User: The target is a type II toxin-antitoxin system RelE/ParE family toxin from a Chloroflexia bacterium.

Target sequence: MQSNIRLIITPDAETDIRDILRYTQEQWGRPQRNAYFAVLKQAARRIQSFPEIGRERESGVREYALRHHVVLYRFEGDTVSILRVMHPRRLRD

Starting nanobody, numbered sequentially: EVQLVESGGGLVQAGGSLRLSCVASGITIRNDMMAWYRQPPGNERDWVATIADGVTVYADSVKGRFTVSRDNAKNTLYLQMNSLEPEDTATYYCWDADSQIWGQGTLVTVSS

Computed backbone of the complex, before any changes:
Amino acid sequence: MQSNIRLIITPDAETDIRDILRYTQEQWGRPQRNAYFAVLKQAARRIQSFPEIGRERESGVREYALRHHVVLYRFEGDTVSILRVMHPRRLRD
Amino acid sequence: EVQLVESGGGLVQAGGSLRLSCVASGITIRNDMMAWYRQPPGNERDWVATIADGVTVYADSVKGRFTVSRDNAKNTLYLQMNSLEPEDTATYYCWDADSQIWGQGTLVTVSS
């Protein structure tokens, strides 16, 4: 029986996404901004469906890698919380 | 040398199908954000479709008729065009956003 995994986008992650989409639109136009938003939504849904898909960074915190960003998330109980969406170099710092 | 080369264009009757190819050389397009654009005669270049990380999105005018796919083993992006209409007549261009490289284009002519 499929459990109900709750997906939460934190305020920090919402801000990250907004900034990424603004940059994408400025550099590559609205069609690419819309396509990349779809990529981020699909990533969130994949994490929701398979919460352990990402590489564990520390207890309970995981990383899901995309071409240009890393989705940092937490999976606890029945909830996936998207914490940040960051460029890989920024995550290393 | 880095380039994108489109092929597969031609003359086709309305209702027909064509498959366009965009072969990359000098770069690997795996997981790149890539797009198809088209330029109708005498008009500006219009967006058709984008693929990024396995997600595809389409302009409203082509939804349900066109499909983008990518074959990483062949370093090739495809555009399958079905149920073609005269309004689809254009030069079709492949674009790789990551490298910011355009192809030279392939002409598609759809007759009534």
């Amino acid at each position: 029986m499929q459990s109900n995994i709750r997906l939460i986008i934190t305020p920090d992650a919402e801000t990250d996404i907004r900034d990424i989409l603004r940059y994408t639109q400025e550099q590559w136009g609205r069609p690419q901004r819309n396509a990349y938003f779809a990529v981020l939504k699909q990533a969130a849904r994949r994490i929701q469906s398979f919460p352990e898909i990402g590489r564990e960074r520390e207890s309970g915190v995981r990383e899901y890698a995309l071409r240009h960003h890393v989705v940092l998330y937490r999976f606890e109980g029945d909830t996936v919380s998207i914490l940040r969406v960051m460029h890989p170099r920024r995550l290393r710092d | 040398e880095v380039q994108l080369v489109e092929s597969g264009g031609g003359l086709v009757q309305a209702g027909g199908s064509l498959r366009l190819s965009c072969v990359a050389s000098g770069i690997t397009i795996r997981n790149d954000m890539m797009a198809w654009y088209r330029q109708p005669p005498g008009n500006e270049r219009d967006w058709v479709a984008t693929i990024a990380d396995g997600v595809t999105v389409y302009a409203d005018s082509v939804k349900g008729r066109f499909t983008v796919s990518r074959d990483n083993a062949k370093n090739t992006l495809y555009l399958q065009m079905n149920s073609l209409e005269p309004e689809d007549t254009a030069t079709y261009y492949c674009w790789d956003a990551d490298s910011q490289i355009w192809g030279q284009g392939t002409l598609v002519t759809v007759s009534s």

Reply: All structures and binding effects discussed here are computed predictions, not measurements.

User: The binder's W95, in CDR3, packs against the target's W28 and Q32. Is the W95M mutant expected to bind worse?

Reply: Yes, far worse. No reliable binding pose emerges. A flexible methionine probably cannot replace the broad, rigid surface of the tryptophan ring.

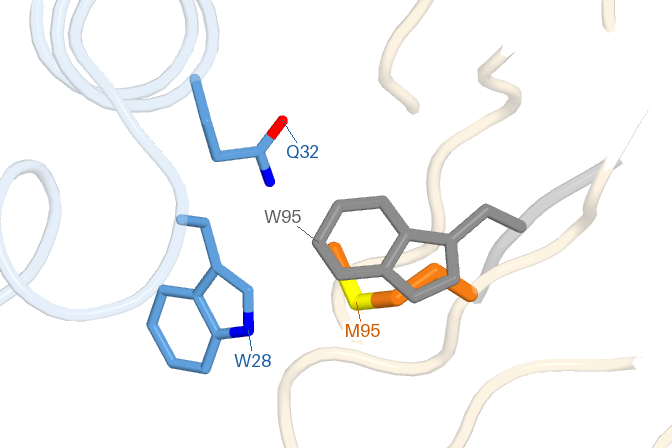
W95M beside target W28 and Q32, with the old side chain gray, the new one orange and target residues blue. Throughout, dashed lines are the polar contacts of just the one model drawn; the description keeps to bonds found in a majority of the models.

User: The binder's T50, in CDR2, hydrogen-bonds to target Q32 and touches target A35, while its A97, in CDR3, rests on target W28. Would it bind better or worse after T50Y and A97M?

Reply: Much worse, by prediction, with no dependable pose. Both swaps add bulk where crowding is plausible, but their effects cannot be separated.

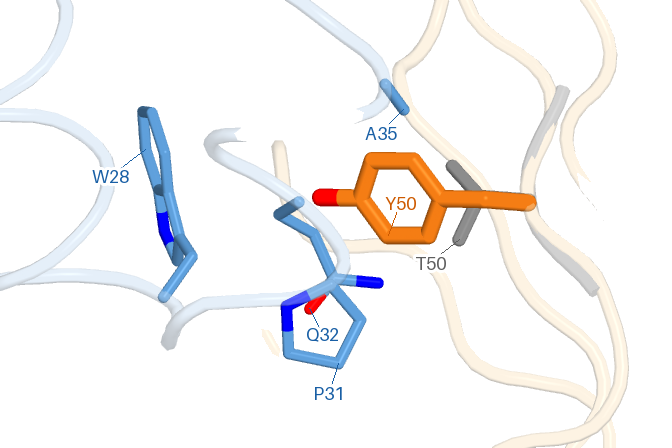
T50Y, overlaid on the parent's pose, with target W28, P31, Q32 and A35.

User: In the binder, CDR1's M33 lies against target Q32 and Y36, and CDR2's A52 grazes target V39. How would M33Y with A52I change engagement?

Reply: It should weaken sharply, and the mutant finds no convincing placement. Either larger side chain might hold the binder away from the target's helix.

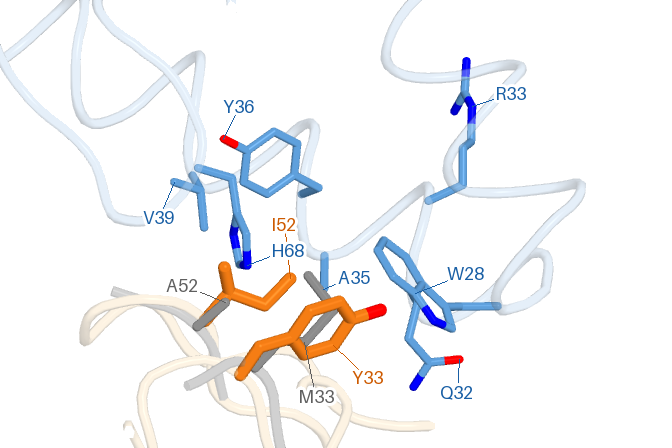
M33Y and A52I, overlaid on the parent's pose, near target Q32, Y36 and V39.

User: The binder's D98, in CDR3, forms a salt bridge with target R67 and a hydrogen bond with H68. How does D98R look for binding?

Reply: Unremarkable: predicted binding is about unchanged, and the parent sequence stays. The arginine puts a positive charge near R67 with little apparent cost, suggesting that the original salt bridge contributes little.

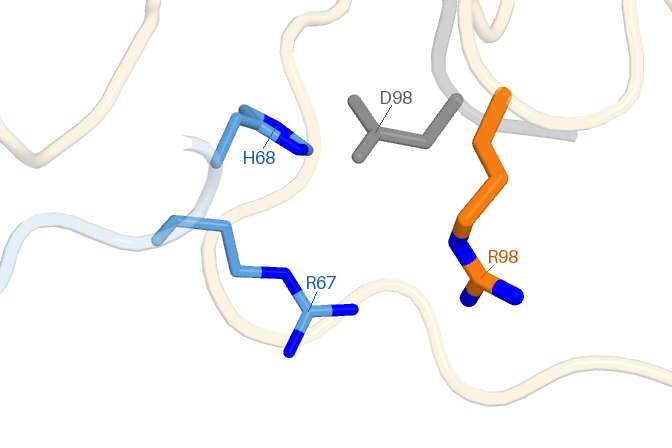
D98R with target R67 and H68.

User: The binder's A35, in CDR1, only brushes target Q32, and its A97 sits against target W28. Does the mutant with A35D and A97G bind less well than the parent sequence?

Reply: Yes, far less well in the prediction, which yields no trustworthy pose. Aspartate may bury a charge, while glycine removes the methyl group facing W28. Either could be responsible.

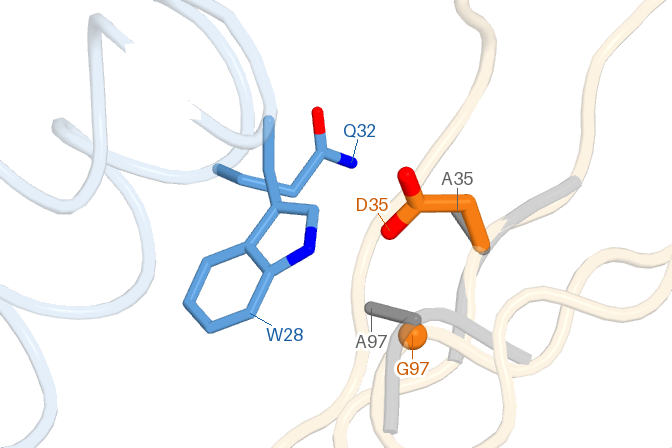
A35D and A97G, overlaid on the parent's pose, with target W28 and Q32.

User: The binder's D32, in CDR1, makes a salt bridge with target R67. Does D32E give better affinity?

Reply: Yes, better predicted affinity, so it joins the parent sequence. E32 keeps the salt bridge, packs along R67 and hydrogen-bonds to target H68. The backbones of binder T28 and R30 also gain hydrogen bonds to R67, and binder Q100 settles against target W28. The longer side chain seems to let CDR1 fit this target loop more closely.

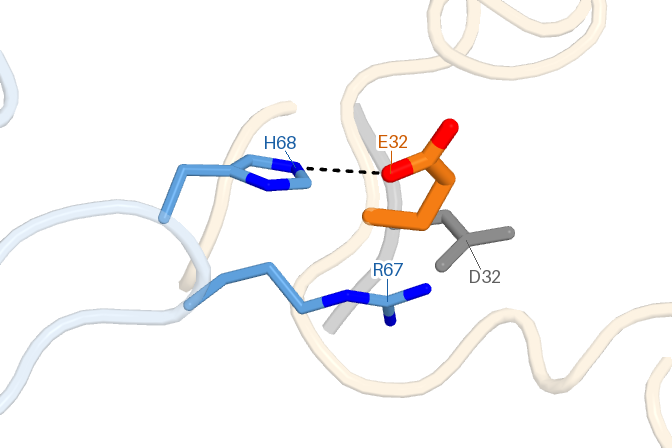
D32E with target R67 and H68.

User: The binder's D53, in CDR2, touches target V39. Is D53E expected to make binding worse?

Reply: No, better, and the swap is carried forward. E53 still touches V39 and adds a hydrogen bond to the backbone of target R67, although binder E32 loses its bond to H68. The extra methylene probably brings the carboxylate within reach of the loop.

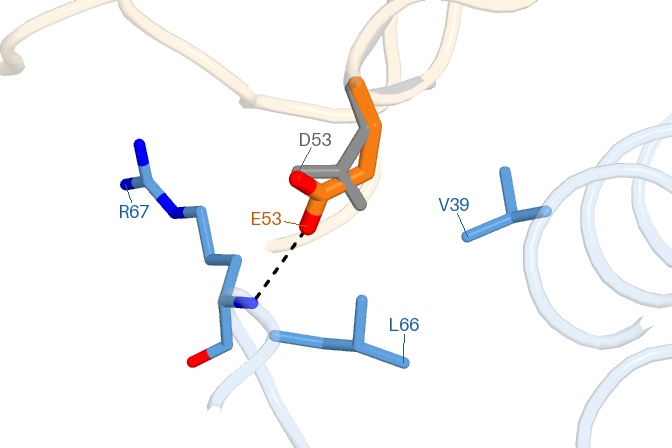
D53E with target V39, L66 and R67.

User: The binder's A97 now both packs on target W28 and hydrogen-bonds to it through its backbone. Would binding be better or worse after A97Y?

Reply: Far worse, apparently. The modelled tyrosine contacts target W28 and H68, but the backbone bond disappears. Despite some gains nearby, binder M33 leaves W28, E53 leaves V39, and D98 loses its salt bridge to R67. The ring probably makes room for itself by shifting the interface.

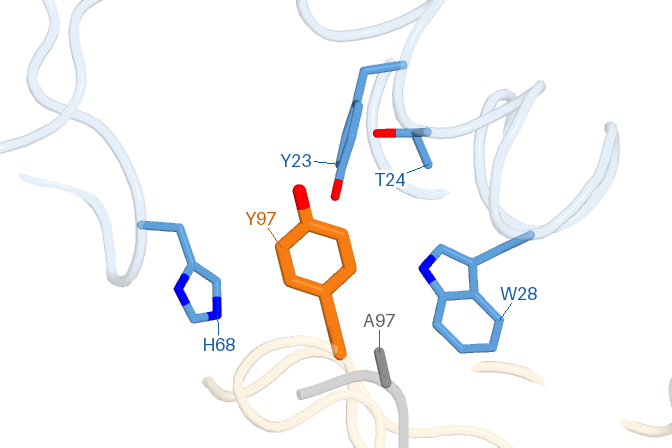
A97Y with target Y23, T24, W28 and H68.

User: How would A35I, at the binder alanine that skims target Q32, change engagement?

Reply: It greatly weakens predicted engagement. Isoleucine does pack against Q32, but binder Y37, in the framework, loses its hydrogen bond to that glutamine. Binder T50 also parts from target A35, and M33 from target W28. The branched side chain seems to crowd out more useful contacts.

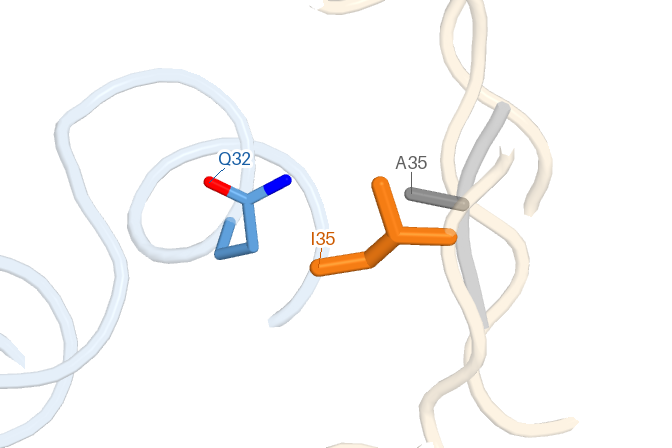
A35I with target Q32.

User: The binder's G54, in CDR2, hardly reaches target Q42, and its Q100, in CDR3, leans on target W28. How do G54E and Q100E look together?

Reply: Promising: predicted binding improves, and both enter the parent sequence. E54 forms a salt bridge with target R46, and E100 hydrogen-bonds to W28. Binder E32 regains its bond to H68, E53 meets target L66, and D98 packs on H68. Lost are E32's salt bridge, T50's bond to target Q32 and A97's backbone bond. The new polar partners may outweigh those losses, though neither swap can be credited alone.

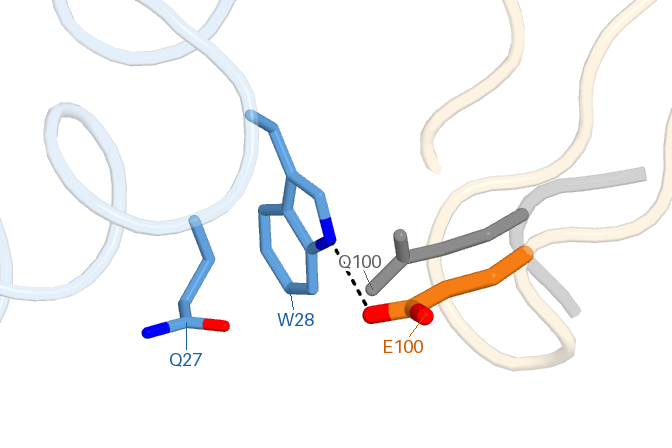
Q100E with target Q27 and W28.

User: The binder's M33 contacts target W28, Q32 and Y36, and its V57, in CDR2, contacts target A35. Does the mutant with M33H and V57I bind less well?

Reply: No, it is predicted to bind better, and both swaps are kept. H33 gives up W28 but hydrogen-bonds to target Q32 while packing on Q32 and Y36. I57 spreads across target P31, N34 and A35, and binder T50 recovers its bond to Q32. Better pairing of the glutamine, wider coverage of the helix, or both could explain the gain.

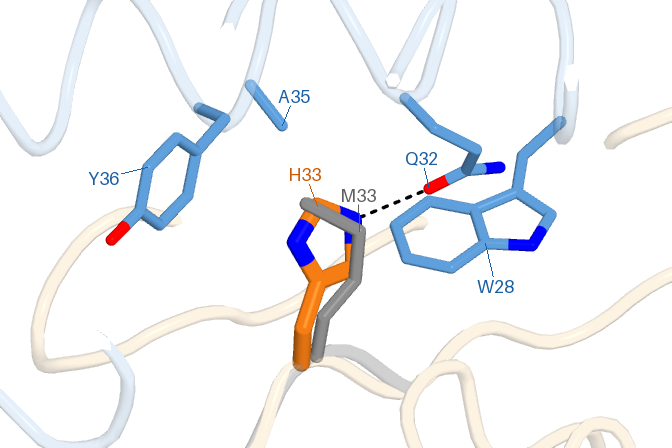
M33H with target W28, Q32, A35 and Y36.

User: The binder's V55, in CDR2, lies on target A38 and V39. Does V55E improve affinity over the parent sequence?

Reply: No, predicted affinity is far poorer, with no credible pose. This nonpolar patch probably suits valine much better than a charge, especially one following the binder's acidic E53 and E54.

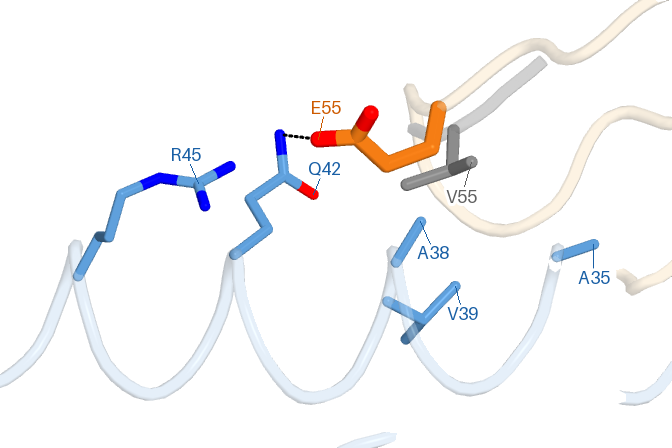
V55E with target A35, A38, V39, Q42 and R45.

User: The binder's I29, in CDR1, makes glancing contact with target R67, and its D98 packs against target H68. Are I29P and D98N together expected to bind worse?

Reply: Yes, far worse. P29 has no consistent target contact, and N98 only grazes H68. Binder T28 loses its backbone bond to R67, E32 its bond to H68, and E53 its contact with L66. Proline may distort CDR1. Position 98 tolerated arginine earlier, which makes proline the likelier cause, but the swaps are not separated.

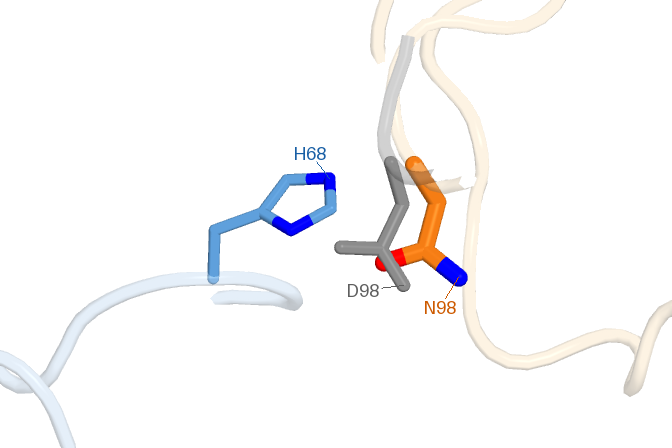
D98N with target H68.

User: Would binding be better or worse after W95Q, at the binder tryptophan covering target W28 and Q32?

Reply: Much worse, the prediction says, and no reliable pose remains. Polar glutamine fares as badly as nonpolar methionine, suggesting that the large aromatic ring itself matters.

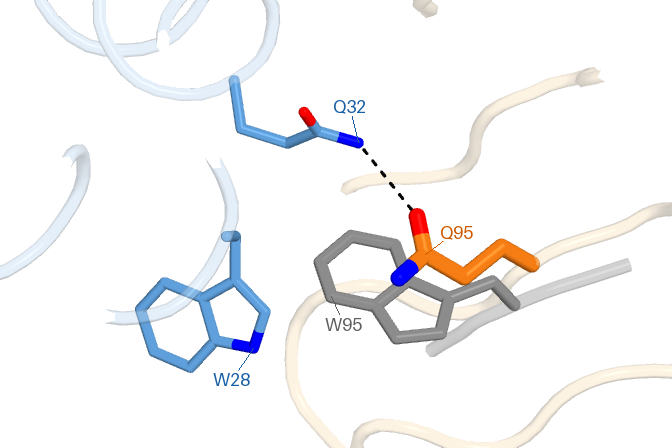
W95Q with target W28 and Q32.

User: The binder's H33 bonds to target Q32 and packs on Q32 and Y36. Its E53 touches target V39 and L66 and bonds to the R67 backbone. How would H33Y with E53S change engagement?

Reply: It should weaken drastically, as the mutant has no well-defined pose. Tyrosine may be too large, and serine too short to reach the loop. Both mutants carrying Y33 do badly, but each has another swap, so tyrosine's role is uncertain.

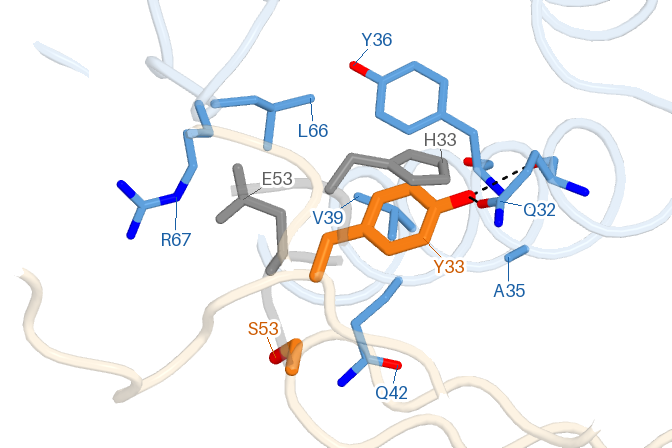
H33Y and E53S, overlaid on the parent's pose, near target Q32, Y36, V39, L66 and R67.

User: The binder's E32 packs on target R67 and bonds to H68. Its T50 bonds to target Q32 and packs on Q32 and A35. How do E32Q and T50I look for binding?

Reply: Poor; predicted binding deteriorates greatly. The binder's new glutamine hydrogen-bonds to both R67 and H68, and I50 packs on target P31, Q32 and A35. However, the threonine's hydrogen bond is gone, binder H33 stops packing on target Q32, and I57 leaves target N34. Losing the hydroxyl, the negative charge near R67, or both may be the cost.

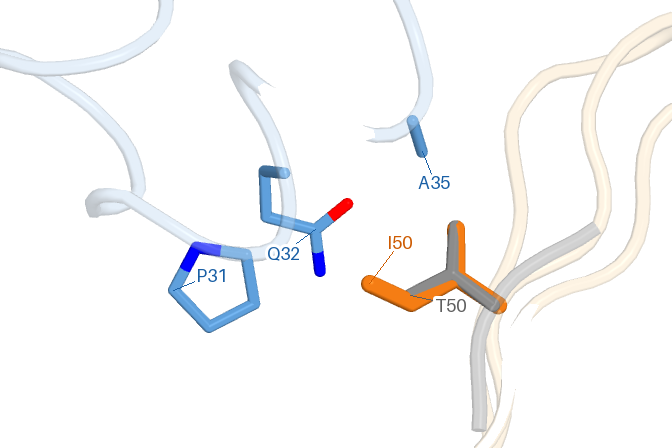
T50I with target P31, Q32 and A35.

User: Does A35G, at the binder alanine just touching target Q32, bind less well than the parent sequence?

Reply: Yes, less well by prediction. Glycine makes no lasting target contact, and binder I57 slips off target N34. Given the larger drop with isoleucine, alanine seems the best size, supporting the local structure without crowding it.

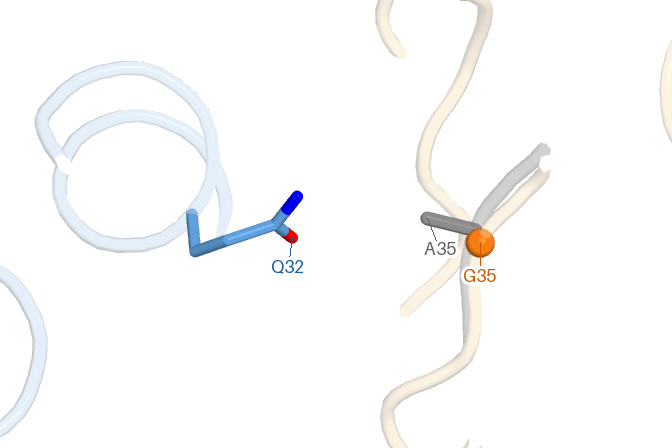
A35G with target Q32.

User: The binder's I29 lightly touches target R67. Does I29V give better affinity?

Reply: No, predicted affinity is about equal, so the parent sequence stands. Valine brushes R67 just as lightly, and the missing carbon seems to matter little.

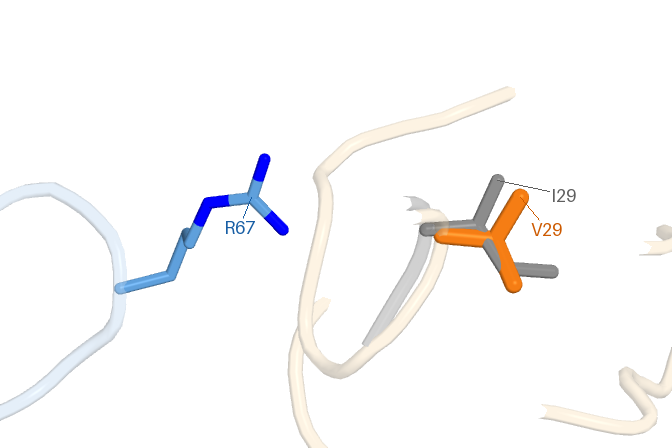
I29V with target R67.

User: Which design comes out best overall?

Reply: The one carrying D32E, M33H, D53E, G54E, V57I and Q100E. It has a confidently modelled interface and is predicted to bind far better than the starting nanobody.

Its sequence is: EVQLVESGGGLVQAGGSLRLSCVASGITIRNEHMAWYRQPPGNERDWVATIAEEVTIYADSVKGRFTVSRDNAKNTLYLQMNSLEPEDTATYYCWDADSEIWGQGTLVTVSS

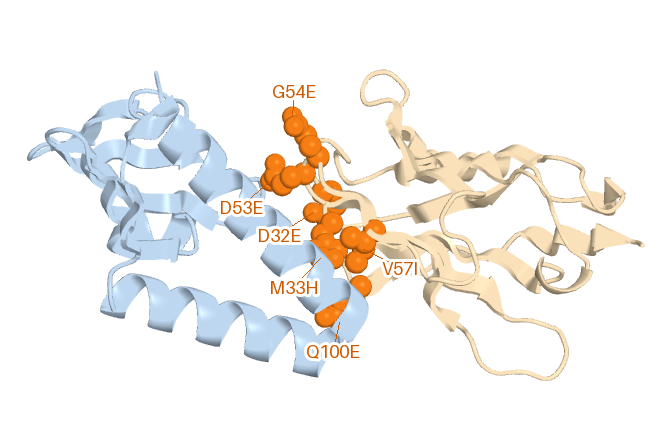
The final complex, with the target pale blue, the binder pale orange and side chains that differ from the start as orange spheres.

User: What does this target want from a binder?

Reply: Around target W28 and Q32, the predictions favor a large aromatic ring at binder 95, flanked by small alanines at 35 and 97. Target Q32 takes hydrogen bonds from binder H33, Y37 and T50, so polar groups suit those positions. Along the same helix, binder W47, V55 and I57 provide nonpolar cover from target P31 to V39.

For the target's L66 to H68 loop, they favor glutamate over the shorter aspartate at binder 32 and 53, with the CDR1 backbone bonding to R67. Glutamates at binder 54 and 100, favored as a pair, meet target R46 and W28. Binder 98 tolerates a charge reversal, and 29 accepts valine.

The predictions argue against replacing the binder's W95, resizing its A35, putting a bulky ring at 97 or placing an acid at 55. Less certainly, since these came in paired swaps, they also disfavor tyrosine at 33, proline at 29 and larger side chains at 50.